The target is the PemK-like, MazF-like toxin of a type II toxin-antitoxin system.

Target sequence: MTWPNQRLWQPYVGLVAVLPRDYYNERDPHARRPTVVVRVRQTDRACLVMTRTSDPLINHTGDIWHDKDPELLCDRQGWWQPHRVHPVDFGAYDDEDTKPHKRMTGDLLARIIAAYEEFA

Starting nanobody, numbered sequentially along the chain: QLQLVESGGGLVQAGGSMRLSCAASGTSNIFGMGWHRQAPGKQRELVAKIFGRKIDYDDSVKGRFTISRDNTKNTVYLQMNSLKVEDTAVYYCAAERVYSPDKTYWGQGTQVTVSS

In silico complex, binder last:
């Protein structure tokens, strides 16, 4: 027996969601953060997500600054952190507390992906 | 370099239990960790893997083996219960990093021998 919506919807590079920390890093000092998918691994049905911080008091060398952007669920300025990438399984995005999802595109996403790949 | 060190193998009677440990050292940011095994004359095969919140088991070990992870130590464990002679193999820890996730890093392996 299959559920309705058994279509193989999958996360994609550029998917933005505000994730509770239990999904990516239970030791994060914040209960939840904006994240963006930077890589999808089909064989494991998992994503790699980069987190965003709004803390202006830490070292942001190498981070990608991003102003307030409510369309991407970002209610204040912040920085995407290429050194903070975490696995998240596909199934996490089916859960209500990981919704809504937004799509990042354009130059911001290109800069984020380039920064992630430099760490590789 | 990411390095993996297994421990906990040895000899055990059928029906017994054994716990394997694997500690990762070097760089952090591990995508996932798991266990494979290779019996004499056979190909290395997946036993269990854990990545994020997801755990996969080979069907032959479901209900008997439990994988767990301590992210504070970058350590993965394999609790093996109700062991059978056919579980005899060299068990290898495997890990993949978030940066270059297509490369698998392997431990040196630990022998598990189950006697009848």
């Amino acid at each position: 027996m299959t559920w309705p919506n058994q279509r193989l919807w999958q996360p994609y590079v550029g998917l933005v969601a505000v994730l509770p920390r239990d999904y990516y890093n239970e030791r994060d000092p914040h209960a939840r953060r904006p994240t963006v998918v930077v890589r999808v691994r089909q064989t494991d049905r998992a994503c790699l997500v980069m987190t965003r911080t709004s803390d202006p008091l830490i070292n942001h060398t190498g981070d990608i600054w991003h102003d307030k952007d409510p369309e991407l669920l970002c209610d204040r300025q912040g920085w995407w952190q290429p050194h903070r990438v975490h696995p998240v399984d596909f199934g996490a995005y089916d859960d209500e507390d990981t919704k809504p999802h937004k799509r990042m595109t354009g130059d911001l996403l290109a800069r984020i992906i380039a920064a992630y790949e430099e760490f590789a | 370099q990411l390095q993996l060190v297994e421990s906990g193998g040895g000899l055990v009677q059928a029906g017994g239990s054994m716990r394997l440990s694997c500690a990762a050292s070097g760089t952090s940011n591990i995508f996932g960790m798991g266990w494979h095994r290779q019996a004499p004359g056979k190909q290395r095969e997946l036993v269990a893997k854990i990545f994020g919140r997801k755990i996969d088991y080979d069907d032959s070990v479901k209900g008997r083996f439990t994988i767990s992870r301590d992210n504070t130590k970058n350590t993965v464990y394999l609790q093996m219960n109700s062991l059978k002679v056919e579980d005899t193999a060299v068990y290898y820890c495997a890990a993949e990093r978030v940066y270059s996730p297509d490369k698998t890093y392997w431990g040196q392996g630990t022998q598990v021998t189950v006697s009848s």

All structures and binding effects described here are computed predictions, not measurements.

The first variant, Phe51Val in the binder's CDR2 loop, is predicted to boost binding. Phenylalanine rests against the target's Asp44 and Ala46, whereas valine only grazes these residues and Pro87. The binder's Lys54 also picks up a contact with target Trp3. A compact hydrophobic side chain may let the loop settle more comfortably than a ring does. This variant becomes the parent sequence, on which the next swap is made.

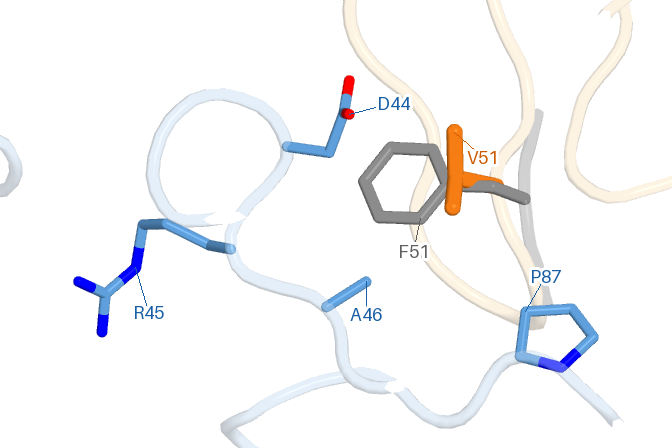
Phe51Val near target Asp44, Ala46 and Pro87, with the old side chain gray, the new one orange and target residues blue. The close-ups each come from a single predicted structure, whose polar contacts are dashed; only those that persist from model to model count as bonds in the text.

Val98Trp, in CDR3, is predicted to diminish binding sharply. Valine sits against the target's Leu48 and Val85 and makes a backbone hydrogen bond to Tyr116. With tryptophan, no reliable complex emerges, suggesting that this hydrophobic spot has too little room for a double ring. Val98 stays.

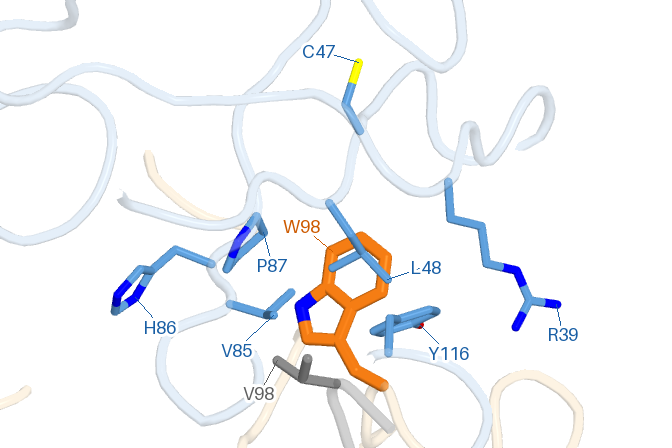
Val98Trp laid onto the parent's pose, with target Leu48, Val85 and Tyr116.

Back in CDR2, Val51Gly is expected to diminish binding. Valine's light contacts with target Asp44, Ala46 and Pro87 disappear, and the nanobody docks differently. Glycine has no side chain and loosens the backbone, so valine may matter more for shaping the loop than its modest contacts imply.

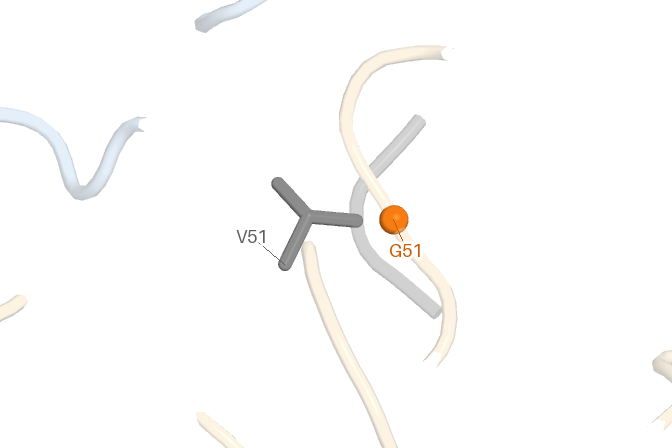
Val51Gly, with the parent laid onto the new pose and no target residue close enough to draw.

Val51Ala also diminishes predicted binding. Alanine's methyl group finds no consistent contact with the target, and the binding pose again changes. Valine remains in the parent sequence, and its advantage over both larger and smaller residues points to a preference for intermediate size.

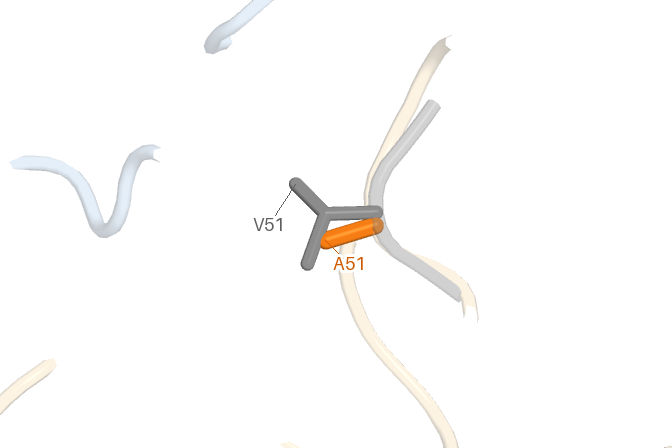
Val51Ala, with the parent laid onto the new pose and the target too distant to draw.

The CDR3 swap Tyr99Leu is predicted to diminish binding greatly. Tyrosine hydrogen-bonds to the backbone of target Pro82 and lies against a patch that includes Val85, Tyr116 and Phe119. The leucine variant cannot be placed with confidence. Hydrophobicity alone seems insufficient without the flat ring, the hydroxyl or both.

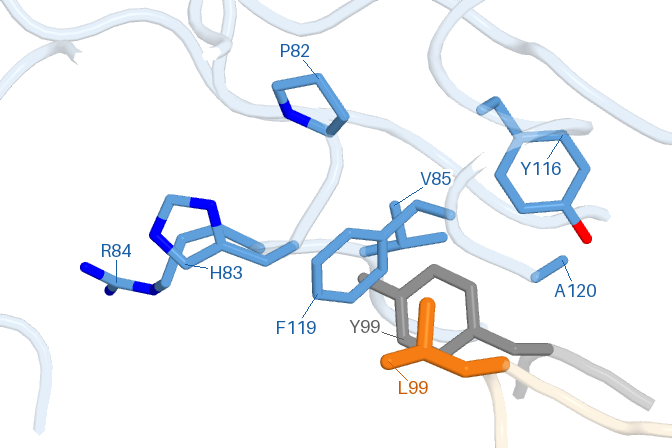
Tyr99Leu among target Pro82, Val85, Tyr116 and Phe119.

Arg53Met, in CDR2, leaves predicted binding about the same. Arginine leans on target Tyr23 and forms a salt bridge with Asp89, while methionine merely brushes these and Asp22. Elsewhere, binder Val51 settles against target Asp44, and binder Lys54 leaves target Trp3. The gains and losses may offset one another, and the parent sequence keeps arginine.

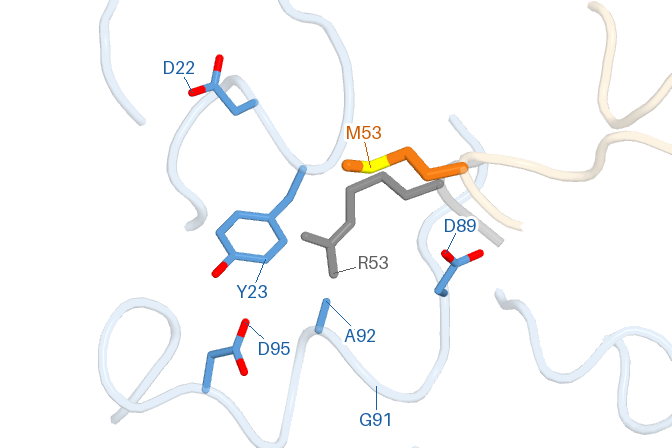
Arg53Met near target Asp22, Tyr23, Asp89 and Asp95.

Next door, Gly52Ala is predicted to boost binding. Glycine scarcely reaches the target's Pro87, but alanine nestles against Pro87, Val88 and Asp89 along a strand. The added methyl probably fills a small gap and may steady the loop. Although binder Lys54 loses its contact with target Trp3, Ala52 joins Val51 in the parent sequence.

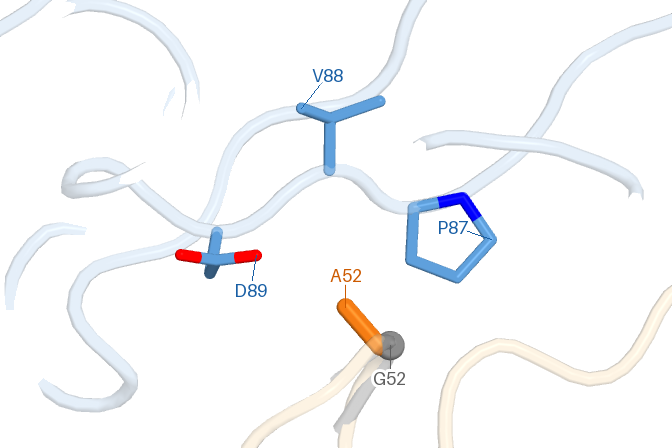
Gly52Ala beside target Pro87, Val88 and Asp89.

In CDR1, Phe31Glu severely diminishes modelled binding. The phenylalanine ring spans the target's Arg41, Asp44, Ala46, Leu48 and Pro87, and the glutamate variant has no dependable pose. Burying a carboxylate against nonpolar side chains, with an aspartate nearby, is likely to be costly.

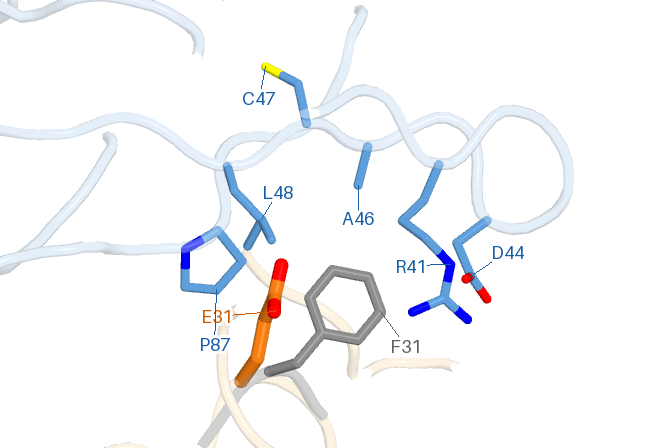
Phe31Glu laid onto the parent's pose, with target Arg41, Asp44, Leu48 and Pro87.

Lys49Met, in CDR2, is predicted to diminish binding. Lysine forms a salt bridge with target Asp44, which the similarly long but uncharged methionine only skims. New contacts appear between binder Asn71 and target Glu26, and between binder Tyr99 and target His83, but they apparently cannot replace the charge pair.

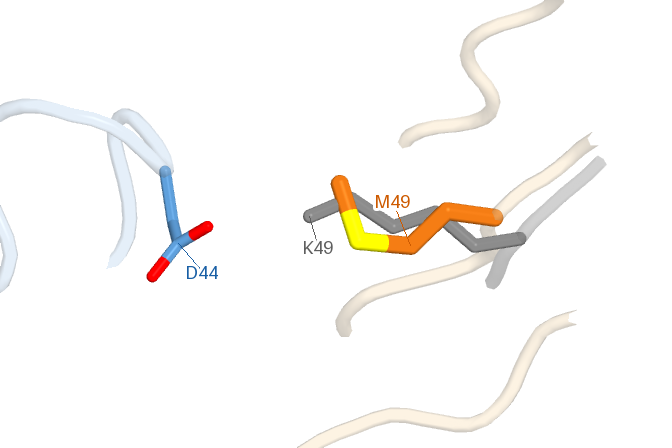
Lys49Met next to target Asp44.

Further along CDR2, Lys54Val is expected to boost binding. Lysine makes only glancing contact with the target's Asp44, Arg45 and Asp89. Valine fits against Arg45, which also gains a salt bridge with binder Asp56. Removing a positive charge plausibly makes this arginine easier to approach, even though binder Lys49 now sits near the like-charged target Arg41. Val54 is carried into the parent sequence.

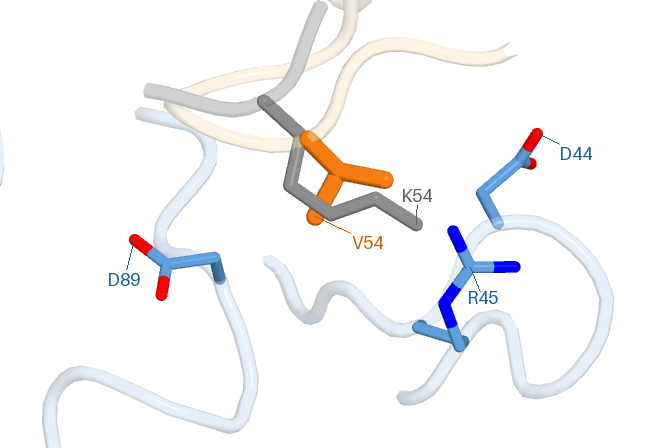
Lys54Val with target Asp44, Arg45 and Asp89.

Ala52Tyr, in the same loop, is predicted to diminish binding substantially. Tyrosine keeps alanine's contact with target Pro87 but leaves Val88 and Asp89, instead lying against Tyr23 and hydrogen-bonding to the backbone of Asp22 and Tyr23. Binder Arg53 loses its packing against target Asp89 and its salt bridge with Asp95, while binder Pro101 comes off target Arg39. The large ring seems to make its new bonds at the expense of the surrounding fit.

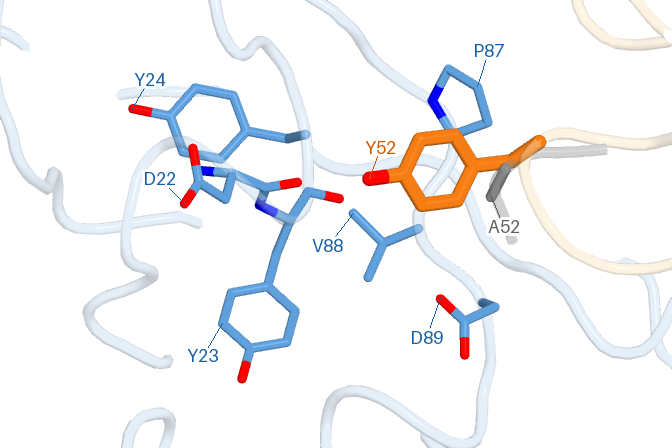
Ala52Tyr near target Asp22, Tyr23, Pro87 and Asp89.

With Ala52Ile, predicted binding is diminished too, though less steeply. Isoleucine touches the same target residues as alanine, and binder Tyr99 gains a hydrogen bond to the backbone of target Val85. Yet binder Arg53 again loses its Asp89 packing and Asp95 salt bridge on the target. Both bulkier replacements appear to disturb this neighbor, and Ala52 stays.

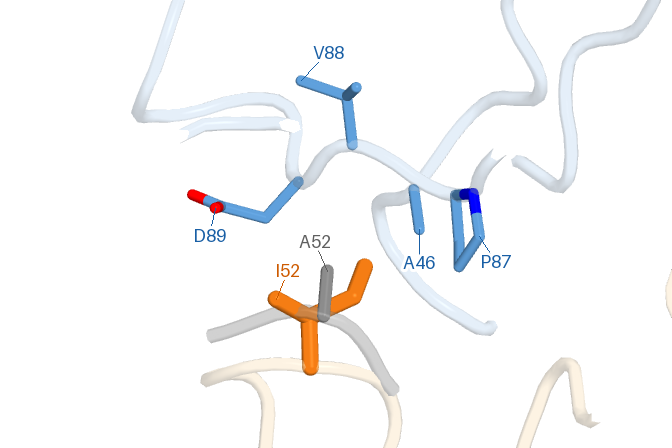
Ala52Ile alongside target Pro87, Val88 and Asp89.

In CDR3, Pro101Phe makes little difference to computed binding. Proline contacts target Arg39 and has a backbone hydrogen bond to Arg41, whereas phenylalanine lies across Arg39, Arg41 and Leu48. Binder Lys49 is no longer close to target Arg41, but binder Asp102 loses its salt bridge with target Arg39. It looks like an even trade, and proline is retained.

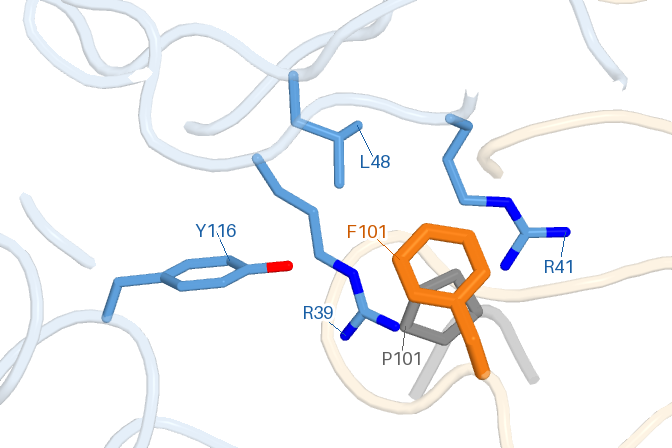
Pro101Phe with target Arg39, Arg41 and Leu48.

The CDR1 variant Phe31Arg is predicted to diminish binding drastically. The ring that covered target Ala46, Leu48 and Pro87 is gone, and no trustworthy pose results. Arginine would bring a charge to this nonpolar patch and could also repel the target's Arg41.

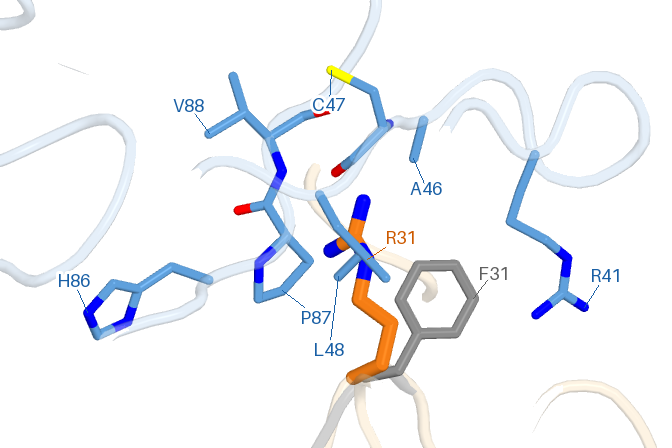
Phe31Arg laid onto the parent's pose, with target Arg41, Ala46, Leu48 and Pro87.

At the same position, Phe31Asp strongly diminishes predicted binding. Aspartate forms a salt bridge with target Arg41 but gives up the ring's broad packing. Binder Val54 and Asp56 let go of target Arg45, while binder Arg53 and Val54 pick up target Ala92 and Asp89, respectively. With either charge faring poorly here, a large nonpolar surface is probably what counts.

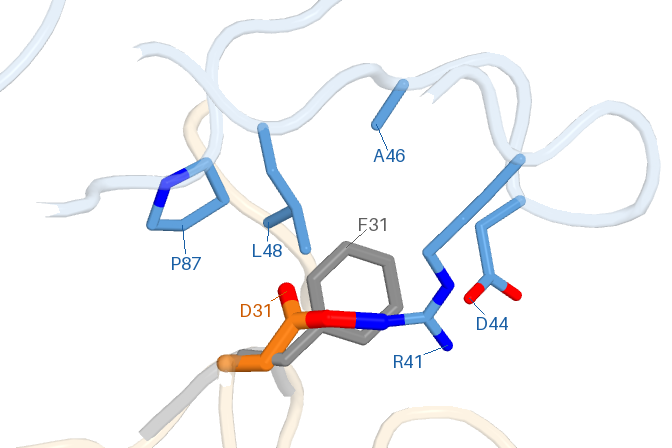
Phe31Asp among target Arg41, Asp44, Ala46, Leu48 and Pro87.

Arg53Leu, in CDR2, is expected to diminish binding by a wide margin. Leucine still touches target Asp89, but arginine's contact with Tyr23 and its salt bridges with Asp89 and Asp95 are lost. Charge may not be the whole story, since methionine was tolerated in an earlier parent sequence. Branched leucine may fit less well than a long, flexible chain, or arginine may matter more now that its neighbors have changed.

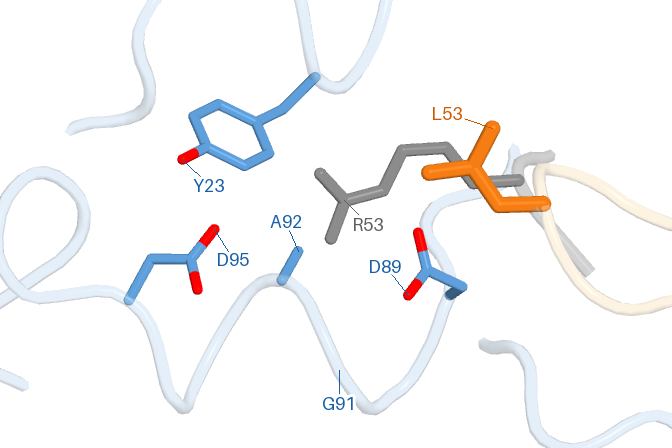
Arg53Leu near target Tyr23, Asp89 and Asp95.

Tyr99Ile, in CDR3, greatly diminishes modelled binding. Isoleucine reaches the target's Phe119 and Ala120, but lacks tyrosine's hydrogen bond to Pro82 and its contacts with His83, Val85 and Tyr116. As with leucine, a shorter aliphatic side chain seems unable to span this site.

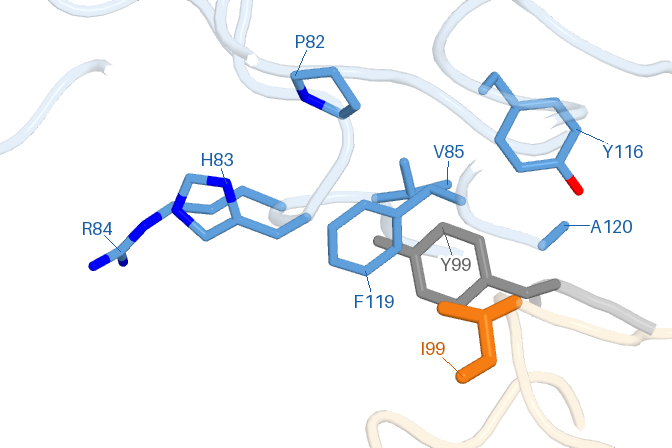
Tyr99Ile with target Pro82, Val85, Tyr116, Phe119 and Ala120.

Near the start of CDR3, Glu96Pro is predicted to diminish binding sharply. Glutamate forms a salt bridge with target Arg41 despite lying close to the acidic Asp44, and the proline variant yields no reliable complex. Proline both removes the charge and constrains the backbone, so either effect could be responsible.

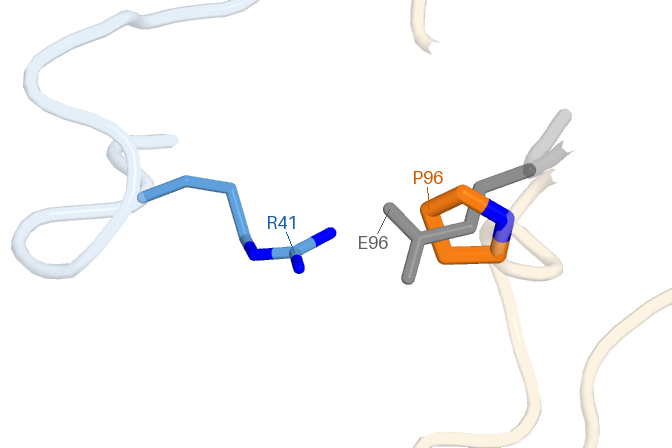
Glu96Pro laid onto the parent's pose, with target Arg41.

The best design overall carries Phe51Val, Gly52Ala and Lys54Val, all in CDR2. Its interface is modelled with confidence, and it is predicted to bind far better than the starting nanobody.

Final sequence: QLQLVESGGGLVQAGGSMRLSCAASGTSNIFGMGWHRQAPGKQRELVAKIVARVIDYDDSVKGRFTISRDNTKNTVYLQMNSLKVEDTAVYYCAAERVYSPDKTYWGQGTQVTVSS

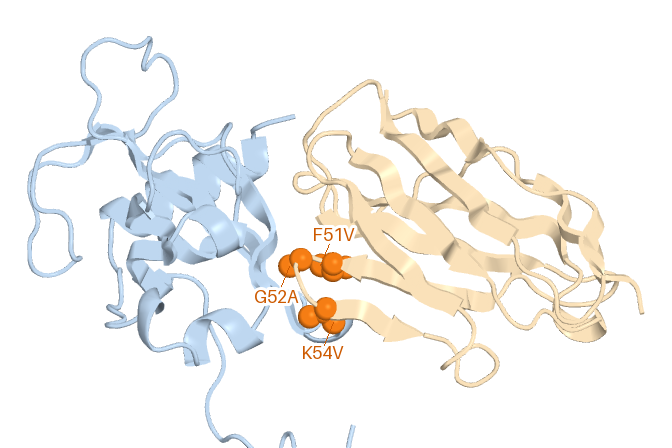
The final complex, with the target pale blue, the binder pale orange and the side chains changed from the start as orange spheres.

For this target, the predictions favor a binder with two aromatic anchors: Phe31 on the target's Ala46, Leu48 and Pro87, and Tyr99 against Val85, Tyr116 and Phe119, with a hydrogen bond to Pro82. Around them, compact hydrophobic residues do best, with valine at binder positions 51, 54 and 98 and alanine at 52.

They also favor matched charges. The binder's Lys49 pairs with target Asp44, Arg53 with target Asp89 and Asp95, and Asp56, Glu96 and Asp102 with target Arg45, Arg41 and Arg39, respectively. Binder position 101 is more forgiving, accepting proline or phenylalanine.

The changes to avoid, according to the predictions, are a charge at binder position 31, leucine or isoleucine at 99, extra bulk at 52 or 98, and anything smaller than valine at 51. Methionine at 49, leucine at 53 and proline at 96 are also disfavored, as is lysine at 54 beside the target's Arg45.